# A nanobody against a bacterial thioredoxin family protein

A proline in a helix is the landmark of this site on the target, a bacterial thioredoxin family protein. The starting nanobody gathers its CDR3 around that ring, while its other loops and framework cover a second helix.

Target sequence: MRKNGFTFLIFLLSILLFTSKGYAGELKWEHSAVSAFFKAMSEKKKIVLFVGRDECGQCRYMRTQVFESEKPAVKNLLKERFVLWFGDVDQDTDWRPVAHGLSEIPLPLICLIDPDSGNVYEDRTTGIQHGPEFYARLLKHASNEKKPGPSSSTGMSQAE

Starting binder: QVQLVESGGGLVQAGGSLRLSCAASGNIGDFYIVGWYRQTPGSQRELVATIALRRGSNAGNTNYVDSVKGRFTISGDNAKNTVYLQMSSLKPEDTAVYYCNLLDFDLERDRITSYWGQGTQVTVSS

The predicted pose of the binder on its target:
């Protein structure tokens, strides 16, 4: 007969893990370039910038069917390896420089940014990406486990 | 282009203070973020503090990593194109090369450009 409350607690925790799928919870979004870059630099992570609006069907698809999908692979990778930055096209302007060279921006705009480098333009897309393709895209950026110290060169700018 | 020069490093005893300067020359855009970073040999560069500034204003949003909160203060002086890191209550673990970084969010040209200084050594003796 189990009289140990610790044993019952372990059993109940097991049930919770099965029903909750661990802690793939709500993703946390930064709402400014300042907070996104600060967090990414301090946590040594890259940034996913998502530019969109509430009344955008493709934006809703990305949020609900890709980022917050019941299949947790994308969500877990985002939570563990990236800082998420939402640029609201109706409320914010600080995302605009990341869109440099784009004359029109079909929503959503999705950018992968390395805050340590001067090259913030190397991976940008417009429109949706389905889960498997987006996961592969994230893996490409998450495979860099360490960065060297910054270059001492002031000529590392990507502006031309 | 923008060039950054750090100064103000040196040797100081634990509990002491230093003020680092990051002087920017050249044409900076309308909005920019200056960060102070530090690095010890064999380690990756670590963020210390940031300030977000608009052209013509010294007031800006500041952020600090937990290990320096209450001890370090970042501030800007737009008239001199300079950002400062006032370091107080220094500890031996603050010993590092300190770098400034400027992220220029040029809204007129829709560009982001990152600039780095060459660094200044801070050594805190016990």
């Amino acid at each position: 007969m189990r009289k140990n409350g610790f044993t019952f607690l372990i059993f109940l925790l097991s049930i919770l893990l099965f029903t909750s799928k661990g802690y793939a919870g709500e993703l946390k979004w930064e709402h400014s370039a300042v907070s996104a870059f600060f967090k990414a630099m301090s946590e040594k992570k890259k940034i996913v910038l998502f530019v969109g609006r509430d009344e955008c069907g493709q934006c809703r698809y990305m949020r609900t069917q890709v980022f917050e999908s019941e299949k947790p692979a994308v969500k877990n990778l985002l939570k563990e390896r990236f800082v998420l930055w939402f640029g609201d096209v109706d409320q914010d302007t600080d995302w605009r420089p990341v869109a440099h060279g784009l004359s029109e921006i079909p929503l959503p705009l999705i950018c992968l940014i390395d805050p340590d480098s001067g090259n913030v333009y190397e991976d940008r897309t417009t429109g949706i990406q389905h889960g498997p393709e987006f996961y592969a895209r994230l893996l490409k950026h998450a495979s860099n486990e360490k960065k060297p110290g910054p270059s001492s060169s002031t000529g590392m700018s990507q502006a031309e | 282009q923008v060039q950054l020069v750090e100064s103000g490093g040196g040797l100081v005893q634990a509990g002491g203070s230093l003020r680092l300067s990051c002087a920017a020359s050249g044409n900076i855009g309308d909005f920019y973020i200056v960060g102070w970073y530090r690095q010890t040999p064999g380690s990756q560069r670590e963020l210390v503090a940031t300030i977000a500034l608009r052209r013509g204003s010294n007031a800006g949003n500041t952020n600090y990593v937990d290990s320096v909160k209450g001890r370090f203060t970042i501030s800007g002086d737009n008239a001199k194109n300079t950002v400062y890191l006032q370091m107080s209550s220094l500890k031996p673990e603050d010993t590092a090369v300190y770098y400034c970084n400027l992220l220029d969010f040029d809204l007129e040209r829709d560009r982001i450009t990152s600039y780095w200084g060459q660094g200044t050594q801070v050594t805190v003796s016990s």

Both chains are numbered sequentially, without an antibody numbering scheme, which makes the target's proline P97. All structures and all effects on binding are computed predictions, and none is measured. Each mutant is built on the best design so far, called the baseline, and compared with it.

## L to I at position 107, I to L at position 112, S to I at position 114

If these three CDR3 replacements are introduced, binding is predicted to improve. The binder's I107 rests on target P97, as leucine did. L112 keeps the packing on target P97 and V120 and adds backbone hydrogen bonds to P97 and Y121. Where serine only grazed target S117 and G118, I114 offers a hydrophobic side chain to V120.

The pose also shifts, pairing binder R111 with target E160 and bringing binder Q118 against target T154. The credit cannot be divided here, and all three replacements enter the baseline.

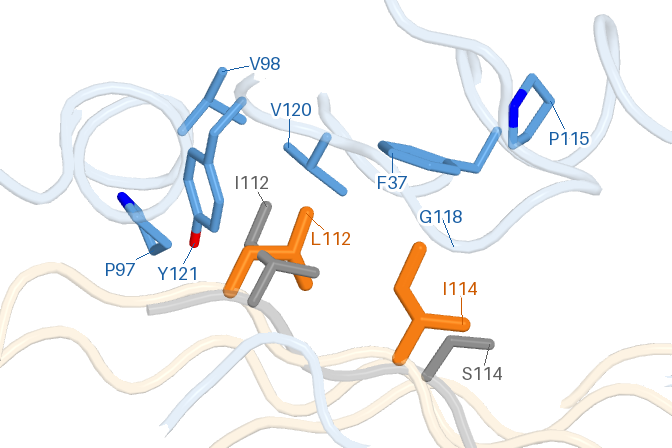
Binder positions 112 (I to L) and 114 (S to I) near target P97, V120 and Y121, with old side chains gray, new ones orange and target residues blue. Only one of the repeated predictions is pictured each time, with dashes for its possible hydrogen bonds; only those that persist from model to model count as bonds in the text.

## R to H at position 111

For R to H at position 111, the predicted call is essentially no change in binding. This CDR3 arginine packs on and hydrogen-bonds to target H100 and forms a salt bridge with E160. Histidine gives those up and leans on target Y121, while binder D110 takes over packing on H100. The arginine's contacts therefore seem replaceable. The baseline stays.

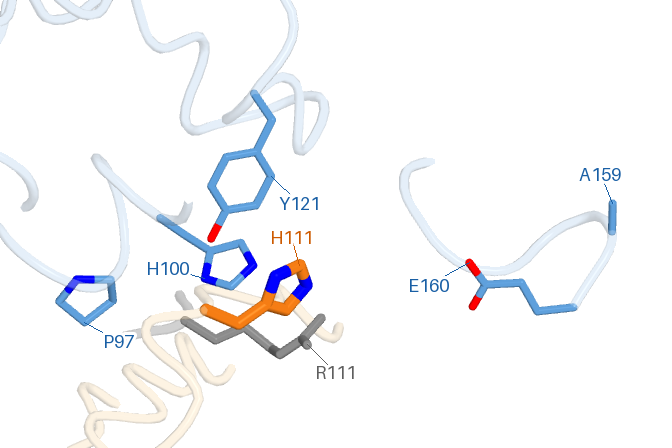
R to H at binder position 111, with target H100, Y121 and E160.

## L to T at position 103

In silico, the mutant with L to T at position 103 improves on the baseline's affinity. Both CDR3 side chains pack on target F37, so a smaller, partly polar residue can serve this ring. The contacts do not explain the gain, which comes despite the loss of binder R111's salt bridge to target E160. T103 is carried forward.

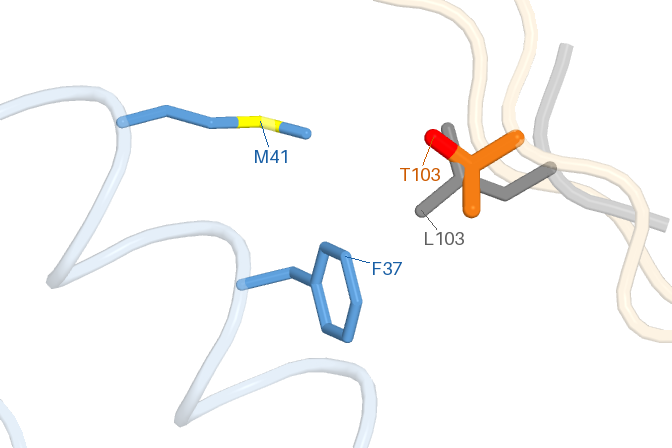
L to T at binder position 103, beside target F37 and M41.

## F to W at position 105, R to Y at position 111, Y to F at position 115

Together, these CDR3 replacements are expected to weaken binding greatly. In the baseline, binder F105 lies against target A33, F37 and P97, binder R111 rests on target H100, and binder Y115 just brushes target Q158. The mutant cannot be placed reliably on the target, so its contacts cannot be read. Crowding by the larger tryptophan is one possibility. The set is dropped.

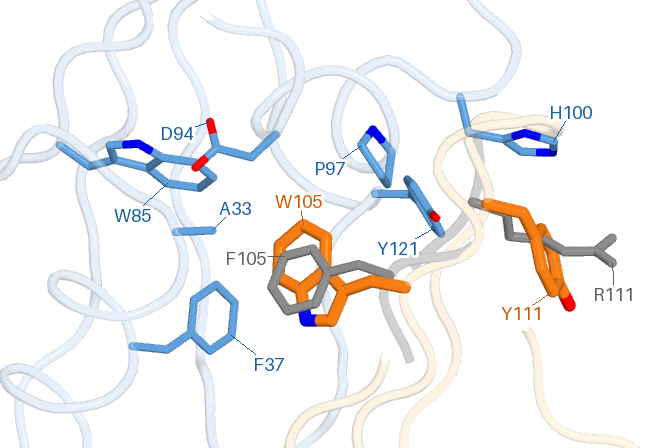
F to W at binder position 105 and R to Y at position 111, with target A33, F37, P97 and H100.

## N to F at position 58, D to G at position 110, R to A at position 111

In terms of predicted binding, this trio is a long step backward. Binder position 58, in CDR2, makes no lasting contact with either residue. In CDR3, G110 forms backbone hydrogen bonds to target H100 and Y121 but loses aspartate's packing and salt bridge with R96. A111 gives up target H100 and only skims Y121.

Binder L112 also loses its packing on target P97 and its bond to Y121. Stripping adjacent side chains may loosen the loop, though neither is tested alone here. None is kept.

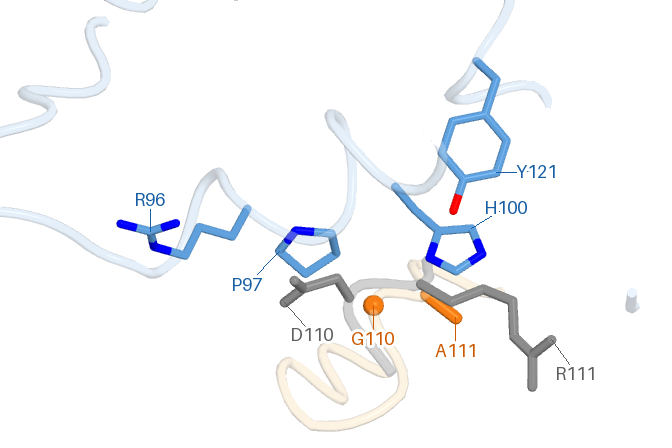
D to G at binder position 110 and R to A at position 111, with target R96, H100 and Y121.

## R to P at position 109

If R to P at position 109 is introduced, modelled binding weakens sharply. The backbone hydrogen bond from this CDR3 position to target H100 survives, so the contacts do not account for the loss. The pose moves, perhaps because proline's ring restricts the shapes the loop can adopt. Arginine stays.

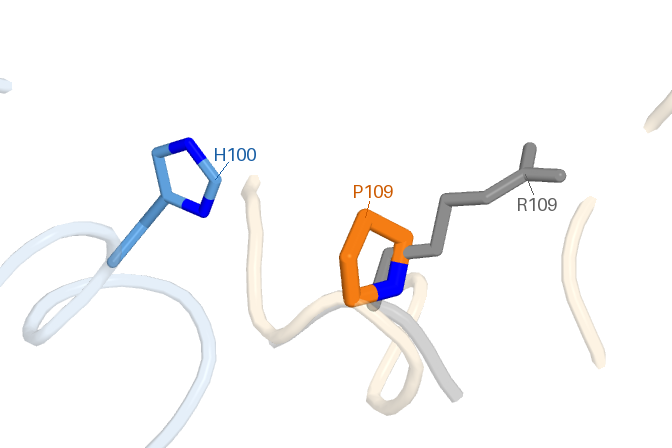
R to P at binder position 109, near target H100.

## R to K at position 54, D to W at position 110, T to S at position 113

The predicted call on these three is stronger binding. Binder positions 54 (CDR2) and 113 (CDR3) have no steady contact before or after. At CDR3 position 110, tryptophan gives up the salt bridge to target R96 but spreads across target W95, R96, A99 and I105, keeping backbone hydrogen bonding to H100.

A broad aromatic ring suits these mostly nonpolar surfaces, making W110 the likeliest contributor, although this mutant does not isolate it. All three join the baseline.

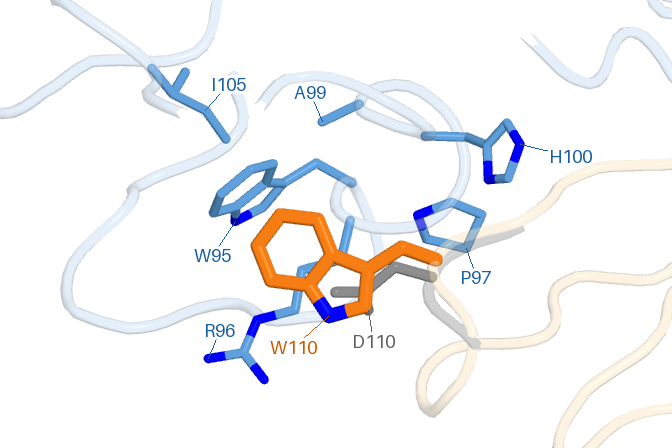
D to W at binder position 110, with target W95, R96, A99, H100 and I105.

## F to W at position 105

In silico, affinity falls far below the baseline with F to W at position 105 alone. The tryptophan retains target A33, F37 and P97 and reaches W85 and V98 as well. However, the pose shifts: binder F31 leaves target V34, and binder W116 loses its hydrogen bond to the backbone of target D116. The larger ring probably fits only by displacing the rest of the binder. F105 stays.

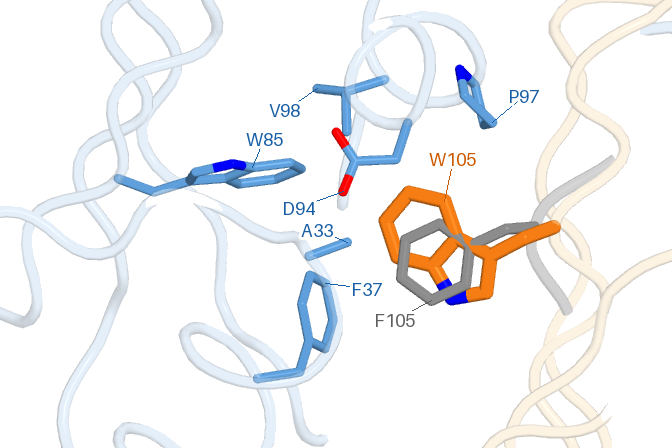
F to W at binder position 105, with target A33, F37, W85, P97 and V98.

## R to Q at position 111, L to I at position 112, I to M at position 114

This CDR3 combination is expected to weaken binding. Q111 leaves target H100 and only grazes P97. I112 keeps target P97 and gains F37, but loses V120 and the backbone bond to Y121. M114 stays on the target's S117–G118 loop, trading P115 for D116.

The binder repositions, gaining packing on target F38 through I33, A52 and N61 while its L47 leaves target F38 and S42. No single replacement can be blamed, and the baseline holds.

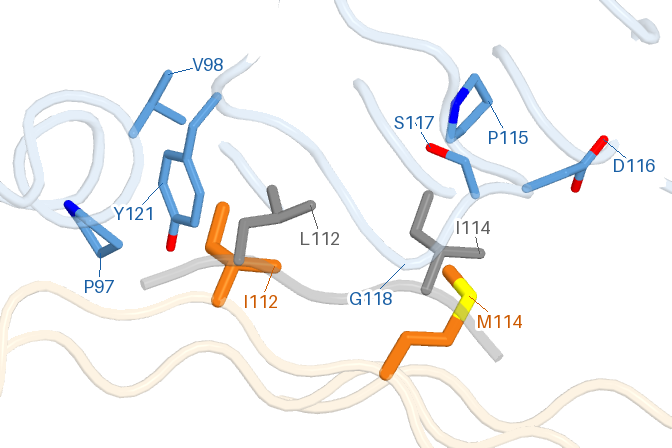
L to I at binder position 112 and I to M at position 114, with target P97, P115, D116, S117, G118 and Y121.

## W to G at position 110

For predicted binding, W to G at position 110 is a major setback. Glycine keeps a backbone hydrogen bond to target H100, but the packing on W95, R96, A99 and I105 disappears and the pose shifts. This isolates the side chain and suggests that backbone bonding cannot make up for it, though glycine's flexibility may add to the loss. W110 is retained.

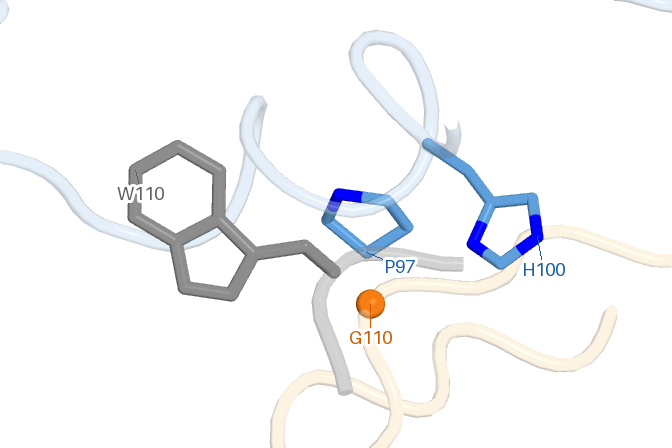
W to G at binder position 110 near target P97 and H100, with the old binder laid onto the new pose.

## F to L at position 31, N to D at position 101, L to V at position 112

If these three are introduced, binding is predicted to become much weaker. In CDR1, L31 still meets target V34. In CDR3, D101 puts a charge close to the target's nonpolar M41, which asparagine also only brushed. V112 keeps leucine's target partners and adds V98.

The pose changes, costing framework contacts with target M41, K44 and D116. The new charge or the shorter, branched valine could be responsible. The set is discarded.

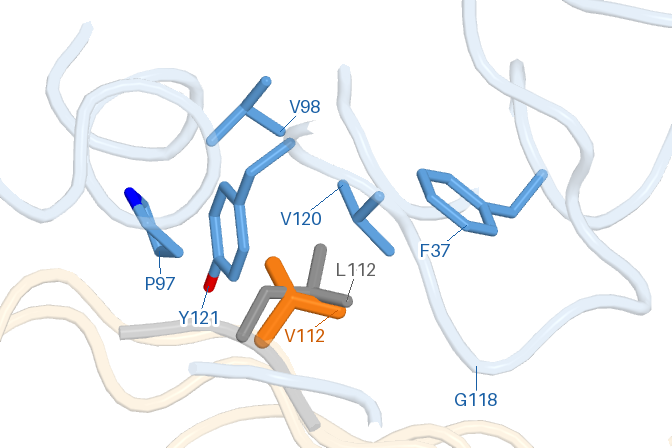
L to V at binder position 112, with target P97, V98, V120 and Y121.

## F to H at position 31

The prediction for F to H at position 31 is about the same binding. Histidine packs on target V34 as phenylalanine does, suggesting that this CDR1 position tolerates a more polar ring. In the shifted pose, binder N63 gains a hydrogen bond to target S42 while binder L47 leaves target F38 and S42, so the changes may offset one another. The baseline keeps F31.

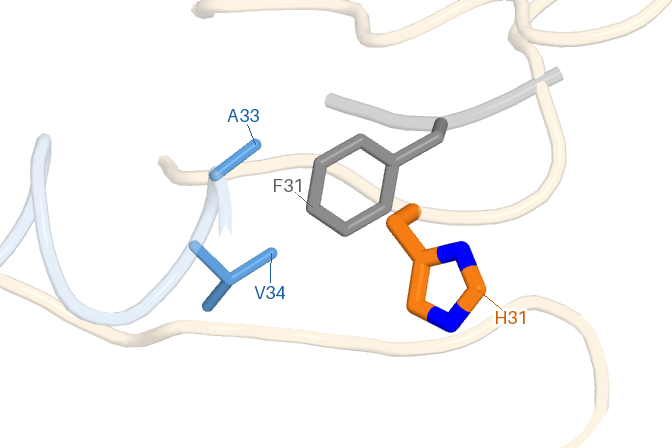
F to H at binder position 31, beside target A33 and V34.

## S to H at position 113

In silico, S to H at position 113 lowers affinity relative to the baseline. Serine has no steady target contact, and histidine merely brushes target E160. The pose moves and binder Q44 loses its hydrogen bond to target K44. The extra bulk may disturb CDR3 indirectly, but the local contacts offer no clear cause. Serine remains.

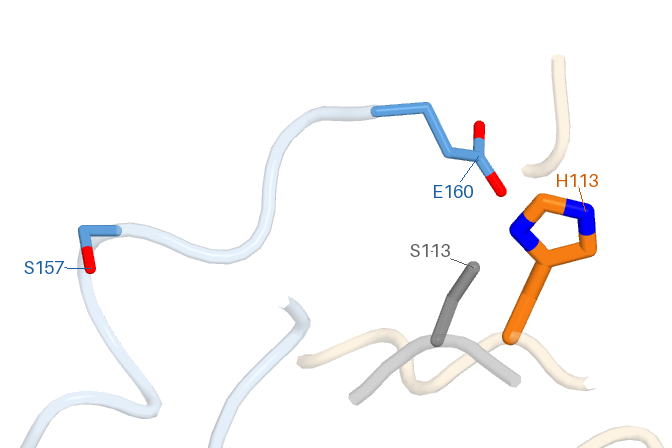
S to H at binder position 113, with target S157 and E160.

## I to Q at position 107

I to Q at position 107 is expected to reduce binding. Isoleucine packs on target T93 and P97, whereas glutamine makes only glancing contact there. As the pose shifts, binder W110 also loses target W95, A99 and I105. A hydrophobic residue at 107 probably both covers the proline and helps seat the tryptophan. I107 stays.

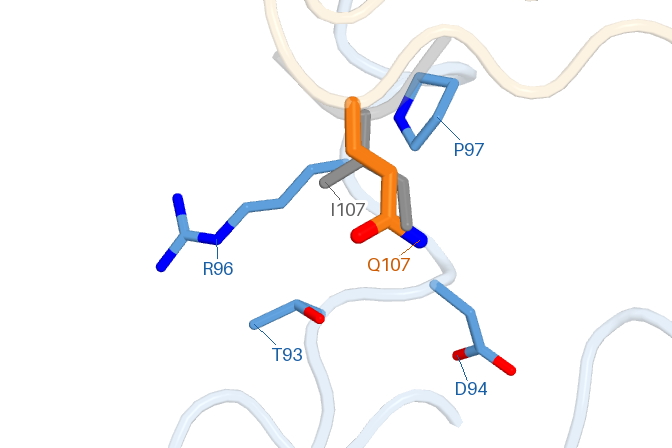
I to Q at binder position 107, with target T93, D94, R96 and P97.

## L to I at position 112

In predicted binding, L to I at position 112 alone falls far behind the baseline. Isoleucine keeps target P97, V120 and the backbone bond to Y121, and adds F37. Yet the pose changes and binder W110 loses target W95. Branching next to the backbone may seat this stretch poorly, which would fit the earlier mutants with isoleucine or valine here. Leucine is kept.

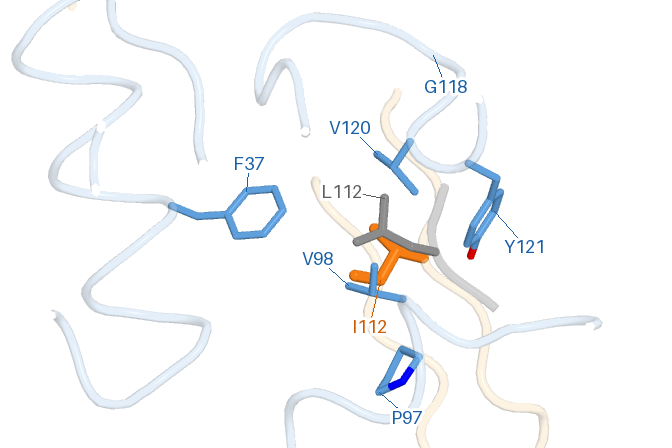
L to I at binder position 112, with target F37, P97, V120 and Y121.

## F to L at position 105, S to D at position 113, I to F at position 114

If these CDR3 replacements are made, modelled binding drops steeply. L105 holds target P97 but loses A33 and F37. D113, like serine, finds no steady partner. F114 leaves target P115 and S117 for F37 and V120, keeping G118.

Binder W110 also loses target W95, and binder W116 its bond to target D116. Leucine may be too small to span the two helices, but the effects are not separated. The baseline stands.

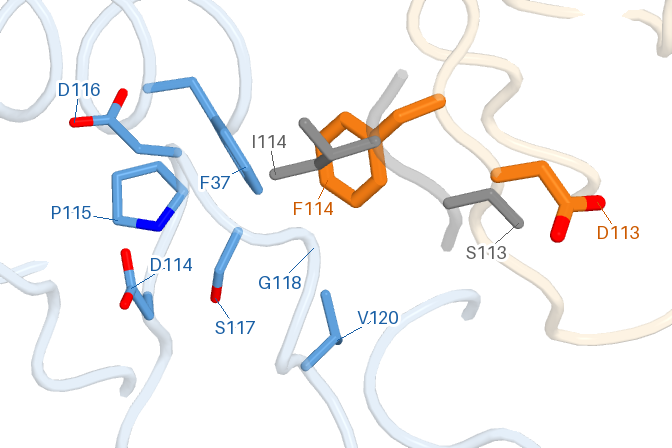
I to F at binder position 114 and S to D at position 113, with target F37, P115, S117, G118 and V120.

## I to L at position 28

For I to L at position 28, the predicted call is enhanced binding. Neither CDR1 residue has a steady target contact, so the effect appears indirect. In the shifted pose, binder F31 gains target A33 and binder I33 gains target F38 and M41, while binder Q44 loses target K44 and binder L47 loses target F38. Leucine may let CDR1 settle closer to the helix. It is carried forward.

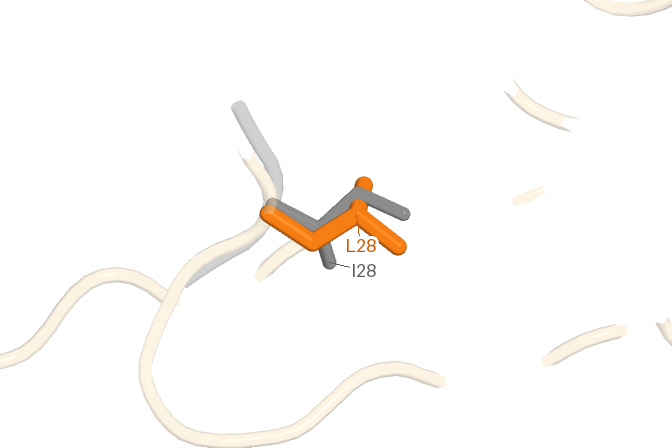
I to L at binder position 28, with the old binder laid onto the new pose and no target residue close enough to draw.

## The best design and what the target favors

That last mutant is the best overall, with a confidently modelled interface and predicted binding far stronger than the start's. It differs from the start by L28, K54, T103, I107, W110, L112, S113 and I114.

Final binder: QVQLVESGGGLVQAGGSLRLSCAASGNLGDFYIVGWYRQTPGSQRELVATIALKRGSNAGNTNYVDSVKGRFTISGDNAKNTVYLQMSSLKPEDTAVYYCNLTDFDIERWRLSIYWGQGTQVTVSS

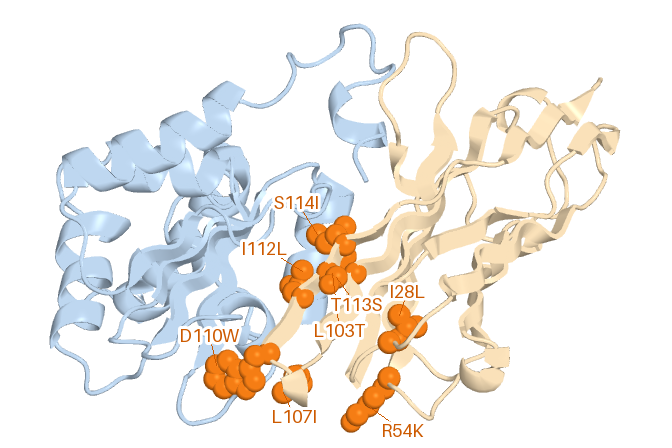
The final complex, with the target pale blue, the binder pale orange and side chains that differ from the start as orange spheres.

The predictions favor a largely hydrophobic CDR3 fitted around target P97. They prefer phenylalanine at binder position 105 to span target A33, F37 and P97, a nonpolar residue at 107, and leucine at 112, which combines packing on target P97 and V120 with backbone hydrogen bonds. Position 110 does best with tryptophan across target W95, R96, A99 and I105. Threonine at 103 suits target F37, and isoleucine at 114 lies on target P115, S117 and V120, though its contribution is not isolated.

CDR1, CDR2 and the framework cover target V34, F38 and M41, with leucine at binder position 28 apparently helping from a distance. Binder positions 31 and 111 each tolerate histidine, and the salt bridges to target R96 and E160 appear dispensable.

The predictions argue against tryptophan at binder position 105, glutamine at 107, proline at 109, glycine at 110, isoleucine at 112 and histidine at 113. Above all, they disfavor replacements that gain a local contact while unseating the rest of the interface.